The binder covers a patch of helices and neighbouring loops on a macro domain-containing protein from Phascolarctobacterium. On this surface, isoleucines, tyrosines and a tryptophan lie among polar and charged side chains. Our 78-residue minibinder meets them mainly with its strands.

Target sequence: MEYLVIKNNITEIKCDAVVNSANQHLIKGSGICKSIYESAGEAELDKYLECADGLVEGECIATPGFNLPAKYIFHVLTPKYYIKNDINIEKFSQCYASILQAAEYYRCETIAIPCIGTGHHGWPLDLSSNIAIDTLYWIINADESRFSFLKQVIFSCPDWQHYLTYKGLINSRKL

Starting binder: MEELKEKLVEESKKRAKELVKDYKDPKLKGGRVYDVDGKYYVIRLALEVEKSKLILIFFTYEIDGDEVRALEPKILER

Predicted complex (target, then binder):
């Protein structure tokens, strides 16, 4: 398994699937969600998702990539950082488990994941990056034969702080 | 602080054994401690409970002054 960290715009990456940090209503939002909807085609996505019941935190729904160079979009709802006298780390980890399950189902060789959670969902970068790398590492390494198609995971970072954080974790895990 | 972390890790391993007691030969593969703003410690343990079946168990401990409260564990199966 190869792990790459880049600063390229995720909407420009040629790969099998890109991950969208979606909203619960599966409509054009802000940040990366806005960029994905505008580049893929808002009208195409809205029509495809017209009858969807919405998205639950930690779950993943796949669509075609439409006008993206990616074949698929994996729409994932990032959980809120805090919930009612608790911390939502398990649901955040579930996002990555769901992404990997979709990648296996669609026989993806290459997937691109944004730096999920640090925007408007309020996850600290150090925490969200550790959860991302730890969850991917443990699930993939538990049975590498299970991911016979997946060869490359790309993290698409918005700035140098995110880039250095993700790259540093990948290096420290010897990935 | 390190003594508390070690104590919670050992307690979490003990609680994990109870949660997986019905599996034949569960194996601890590793763990991580997340310190969340000094308000929570989350010990995530990774266990292989069957061949090619991993579960992640998240043990959350709320820190309130000198008091530590264990929350209900959460399980992610994969």
């Amino acid at each position: 398994m190869e792990y790459l960290v880049i600063k390229n715009n995720i909407t420009e990456i040629k790969c099998d699937a890109v991950v969208n940090s979606a909203n619960q209503h599966l409509i054009k939002g802000s940040g990366i969600c806005k960029s994905i909807y505008e580049s893929a085609g808002e009208a195409e996505l809205d029509k495809y998702l017209e009858c969807a019941d919405g998205l639950v935190e930690g779950e993943c729904i796949a669509t075609p990539g439409f006008n993206l160079p990616a074949k698929y979009i994996f729409h994932v709802l990032t959980p809120k950082y805090y919930i009612k006298n608790d911390i939502n780390i398990e649901k955040f980890s579930q996002c990555y488990a769901s992404i990997l399950q979709a990648a296996e189902y669609y026989r993806c060789e290459t997937i691109a994941i944004p730096c999920i959670g640090t925007g408007h969902h309020g996850w600290p970068l150090d925490l969200s990056s550790n959860i991302a790398i730890d969850t991917l590492y443990w699930i993939i390494n538990a049975d590498e034969s299970r991911f016979s198609f997946l060869k490359q995971v790309i993290f698409s970072c918005p700035d140098w702080q995110h880039y250095l954080t993700y790259k540093g974790l990948i290096n420290s895990r010897k990935l | 602080m390190e003594e508390l972390k070690e104590k919670l890790v050992e307690e979490s391993k003990k609680r994990a054994k109870e949660l997986v007691k019905d599996y034949k030969d569960p194996k601890l593969k590793g763990g991580r401690v997340y310190d969340v703003d000094g308000k929570y410690y989350v010990i995530r343990l990774a266990l292989e409970v069957e061949k090619s079946k991993l579960i992640l168990i998240f043990f959350t401990y709320e820190i309130d002054g000198d008091e530590v409260r264990a929350l209900e564990p959460k399980i992610l199966e994969r």

Every verdict on binding here, like every structure, is computed rather than measured. Each mutant is made from the working design, the best binder so far, and compared with it.

## Mutant 1

What do two conservative mutations, D37E + L76I, do? They make the design more likely to bind, by the model, and both are kept. In a binder loop, Asp37 hydrogen-bonds to target Tyr81 and Tyr82, whereas the longer Glu37 bonds only to Tyr81. On strand 5, Ile76 retains leucine's packing against target Ser93 and Gln94 but exchanges Ala97 for Glu90. Its branched shape may suit that helix, though either mutation could be responsible.

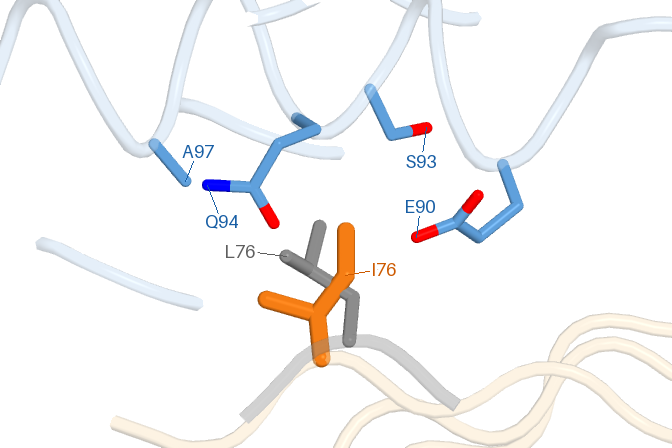
L76I is shown with the old side chain gray, the new one orange, and target Glu90, Ser93, Gln94 and Ala97 blue. These views use one predicted model apiece and draw its polar contacts as dashes; a bond that most other predictions lack is treated as absent in the text.

## Mutant 2

How does K7R + G31H + R78I fare? It outperforms in silico and becomes the working design. Binder positions 7 and 31 make no lasting target contact before or after. At the binder's tip, Ile78 rests against target Ile139, as arginine does, and adds a backbone hydrogen bond to target Arg146. Removing a positive charge near that arginine plausibly helps.

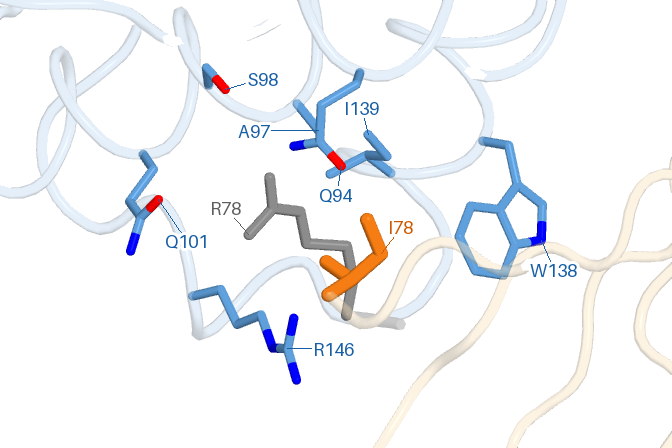
R78I appears with target Ala97, Gln101, Ile139 and Arg146.

## Mutant 3

What happens on strand 2 with Y40P + A46L? The pair is predicted to be damaging and is dropped. Binder Tyr40 lies against target Ile83 and Ile87 and hydrogen-bonds to the Ile83 backbone. Proline, generally a poor fit for strands, holds none of these contacts, and binder Val36 and Glu37 also lose target Tyr81. Leu46 meets target Trp138 just as alanine does.

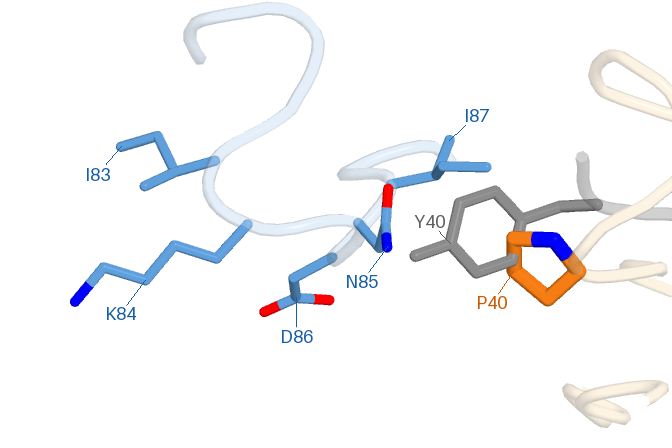
Y40P is drawn beside target Ile83 through Ile87.

## Mutant 4

And Y40R + L47W, on the same strand? This mutant is far less likely to bind, by the model. It replaces the tyrosine facing target Ile83 and Ile87, along with a leucine that grazes target Trp138. The binder cannot be placed reliably, so there are no new contacts to interpret.

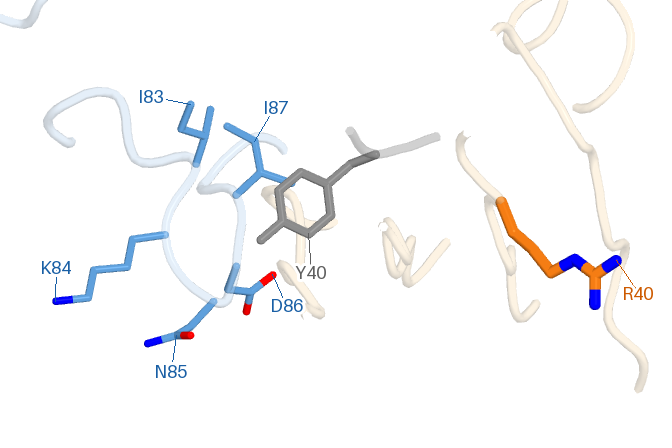
Y40R, with the mutant laid onto the earlier design's pose, is shown near target Ile83 and Ile87.

## Mutant 5

Moving to strand 1, what should we expect of R32Q + V36W? It underperforms severely in silico. In the working design, Arg32 forms a salt bridge with target Asp134, and Val36 nestles against target Tyr81 and Ile87. Lost charge pairing or excess bulk could be the cause, but the mutant's modelled position is too uncertain to tell.

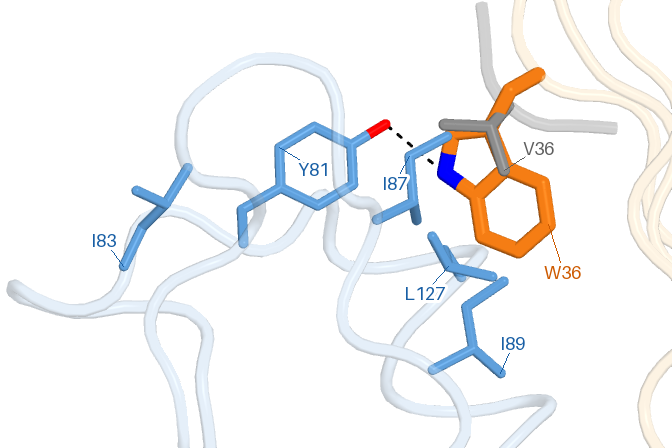
V36W is shown with target Tyr81, Ile87, Ile89 and Leu127.

## Mutant 6

Where does R32L + L71G + I76M leave us? With a design less likely to bind, by the model. Leu32 still touches target Asp134 but cannot form the salt bridge, although it also removes a like charge near target Arg173. Gly71 gives up a loop's faint contact with target Asn85 and Asp86, and Met76 loses target Glu90. Any of these losses may contribute.

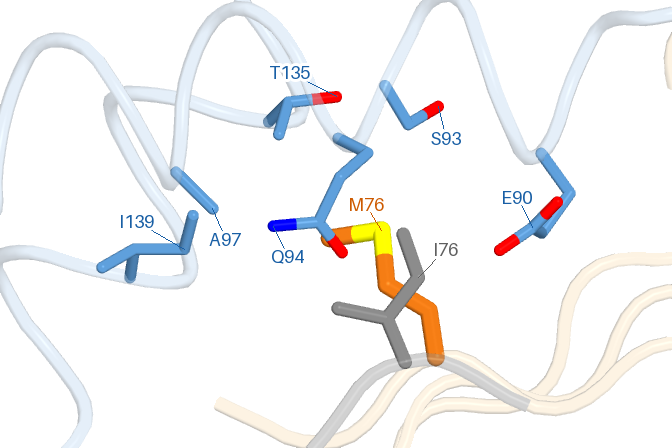
I76M appears alongside target Glu90, Ser93 and Gln94.

## Mutant 7

What about E37D + I76M + I78R? The combination is predicted to be very damaging. Asp37 preserves glutamate's contacts with target Tyr81 and Ile83, while Met76 again lets go of target Glu90. Arg78 loses both the packing on target Ile139 and the backbone bond to target Arg146, whose positive charge may now repel it.

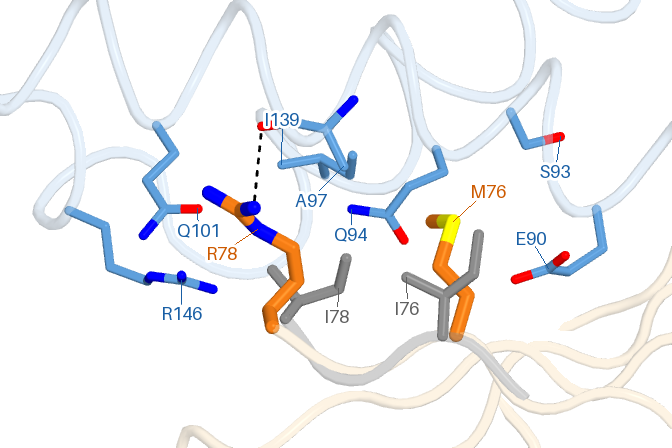
I76M + I78R is drawn with target Glu90, Gln94, Ile139 and Arg146.

## Mutant 8

How do strands 2 and 3 respond to V42M + I55L + F58H? The mutant underperforms by a wide margin in silico. Met42 keeps valine's contact with target Ile89, and Leu55 loses a glancing touch on target Trp138. His58 retains target Ile89 and Glu90 but not Ser93, and binder Ile78 loses its bond to target Arg146. A more polar ring may suit Ile89 poorly, and new hydrogen bonds from binder Arg44 apparently do not compensate.

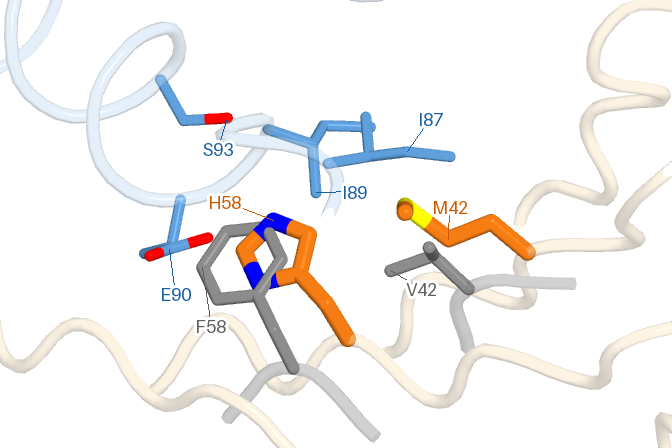
V42M + F58H is shown with target Ile87, Ile89, Glu90 and Ser93.

## Mutant 9

What follows from K29I + E37W + K53Q? By the model, binding becomes much less likely. Trp37 leans on target Tyr81 but lacks glutamate's hydrogen bond to it and its contact with target Ile83. Binder position 29 merely shifts a light touch from target Trp138 to Ala142, and position 53 has no stable contact either way, so suspicion falls on Trp37.

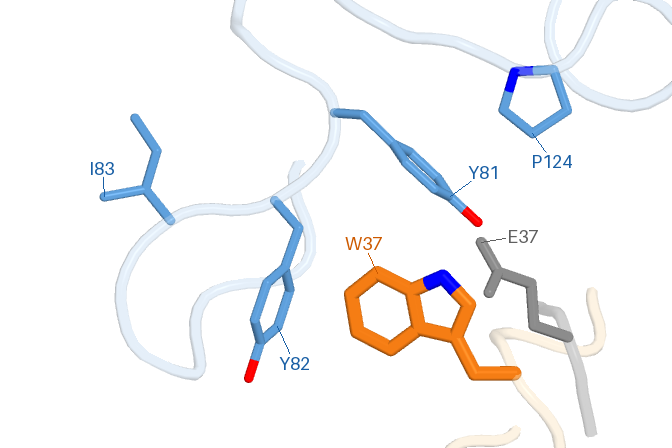
E37W appears with target Tyr81, Tyr82, Ile83 and Pro124.

## Mutant 10

What if two tyrosines shrink, as in Y34V + Y40N? The result underperforms in silico. On strand 1, Tyr34 spans target Ile89, Leu127, Asn130 and Ile131 and hydrogen-bonds to Asp134. Valine picks up target Asp126 but loses both isoleucines and the bond. Asn40 leaves target Ile83 and Ile87 and only brushes Tyr81. Neighbouring contacts rearrange too, suggesting that the rings help seat the binder.

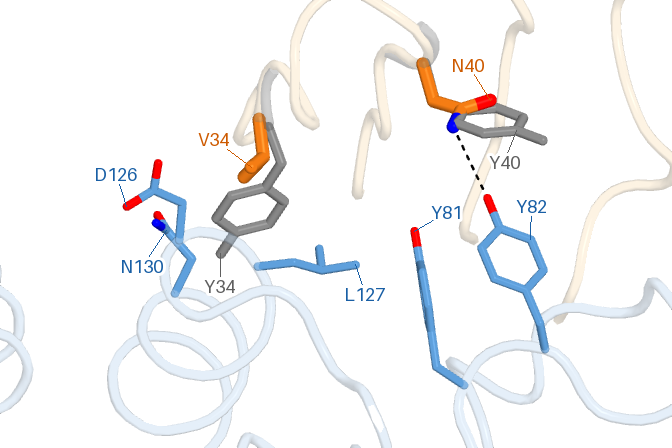
Y34V + Y40N, with the old binder laid onto the new pose, is shown near target Tyr81, Asp126, Leu127 and Asn130.

## Mutant 11

How does E37D + I78R do when Ile76 stays? It is predicted to be highly damaging, so mutant 7's methionine is not needed for a large decline. Asp37 still contacts target Tyr81 and Ile83. Arg78 keeps target Ile139 and gains hydrogen bonds to Gln101 and the Ala97 backbone, yet again trades the Arg146 bond for neighbouring positive charges. Repulsion may outweigh the gains, though Asp37 could share the blame.

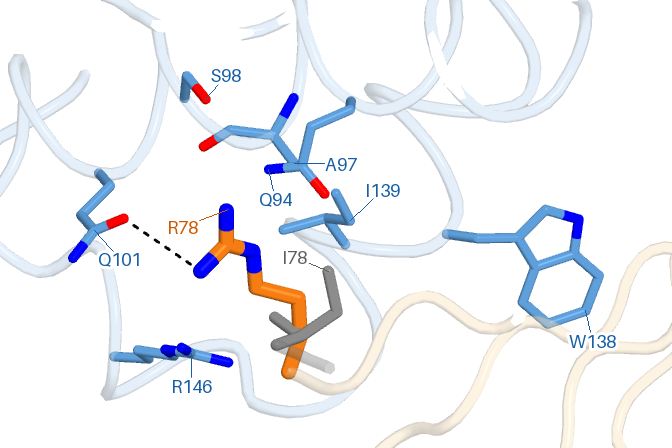
I78R is drawn with target Ala97, Gln101, Ile139 and Arg146.

## Mutant 12

Which way does E37M + T60Y go? It is less likely to bind, by the model. Met37 packs against target Tyr81 and Tyr82 without glutamate's hydrogen bond. On strand 3, where threonine has no persistent contact, Tyr60 reaches target Ile87, Ile89 and Glu90, while binder Lys74 loses its salt bridge to target Asp86. Added contacts need not repay lost ones.

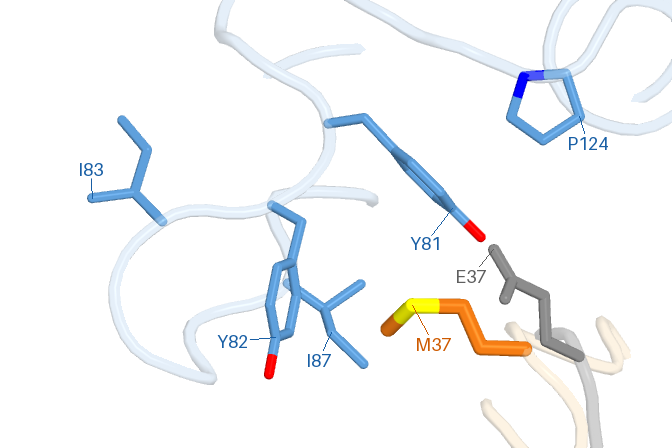
E37M is shown beside target Tyr81, Tyr82 and Ile83.

## Mutant 13

What comes of Y40Q + R44K + I76T? This mutant underperforms the working design in silico. Gln40 keeps the bond to the target Ile83 backbone but loses tyrosine's packing. Thr76 likewise gives up packing, offering a hydrogen bond to target Glu90 instead. Lys44 replaces arginine's faint contacts with bonds to target Ser93 and Thr135 and packing on Trp138. Hydrogen bonds seem a poor substitute for nonpolar contact here.

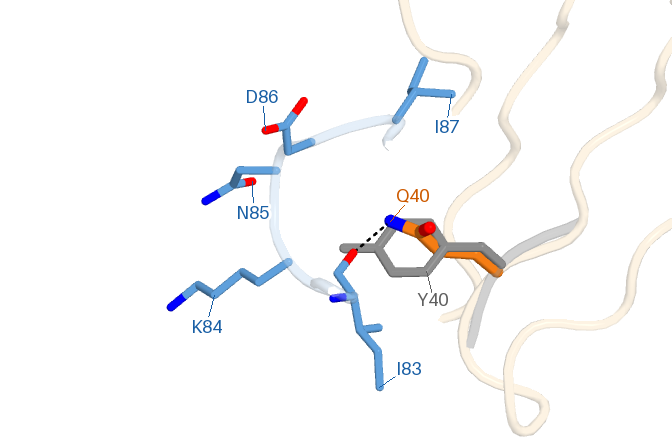
Y40Q appears with target Ile83 through Ile87.

## Mutant 14

What is the effect of G30E + L47M? The pair is predicted to be advantageous and joins the working design. On strand 1, Glu30 lies against target Trp138, where glycine has no regular contact, perhaps by laying its methylene groups on the ring. Met47 only skims Trp138, like leucine, and binder Lys74 gains a bond to the target Ile87 backbone. Neither mutation is tested alone.

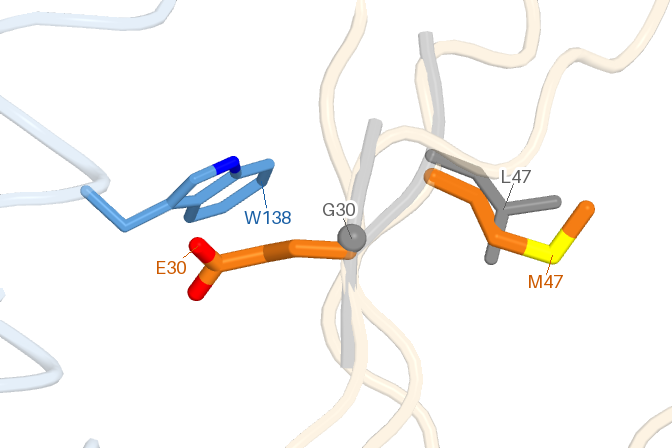
G30E + L47M is shown with target Trp138.

## Mutant 15

And K39E + Y41F on strand 2? These mutations are predicted to be tolerated, with about the same result, so the working design stands. Binder position 39 moves a slight contact from target Tyr82 to Ile83, and neither ring at 41 engages the target. Binder Glu37 gains packing on target Tyr81 while Lys74 loses its bond to target Ile87, changes that may cancel.

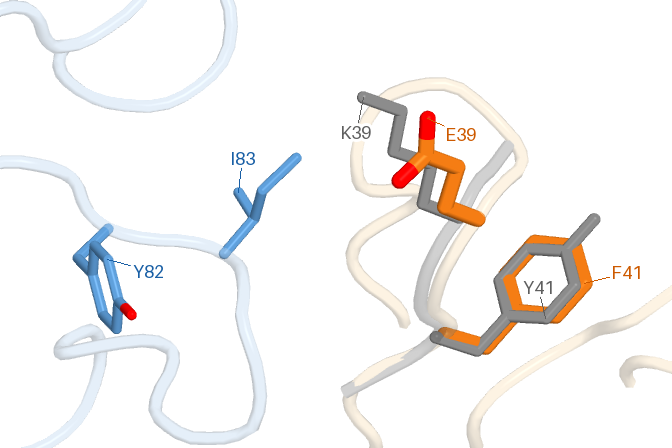
K39E + Y41F is drawn with target Tyr82 and Ile83.

## What this surface asks for

The best design carries K7R + G30E + G31H + D37E + L47M + L76I + R78I. It far outperforms the start in silico, and its interface is predicted with confidence.

Final binder: MEELKERLVEESKKRAKELVKDYKDPKLKEHRVYDVEGKYYVIRLAMEVEKSKLILIFFTYEIDGDEVRALEPKIIEI

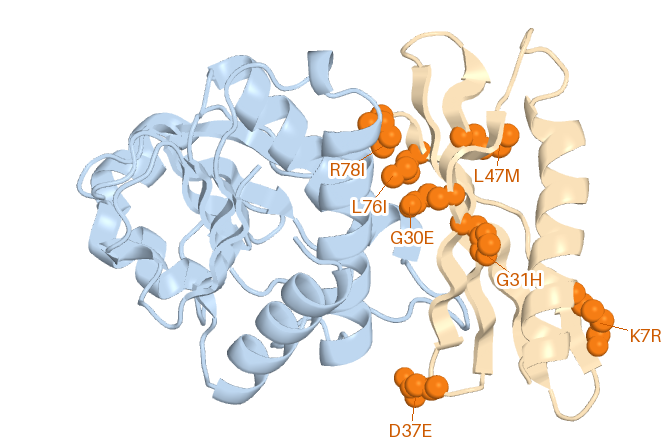
The final complex shows the target in pale blue and the binder in pale orange, with side chains that differ from the start as orange spheres.

Because the mutations come in groups, preferences at single positions are inferences. The predictions favor aromatic binder residues Tyr34, Tyr40 and Phe58, with compact Val36 and Val42, over the patch around target Ile87 and Ile89. They also favor covering target Trp138, here with binder Glu30, Ala46, Leu54 and Leu56, and placing isoleucines at binder positions 76 and 78.

Around this packing, the favored design pairs binder Arg32 with target Asp134, binder Glu37 with target Tyr81, and binder Lys74 with target Asp86 and Glu90. The predictions argue against breaking those pairs, replacing the interface rings, putting tryptophan at binder position 36 or 37, or bringing positive charge near target Arg146.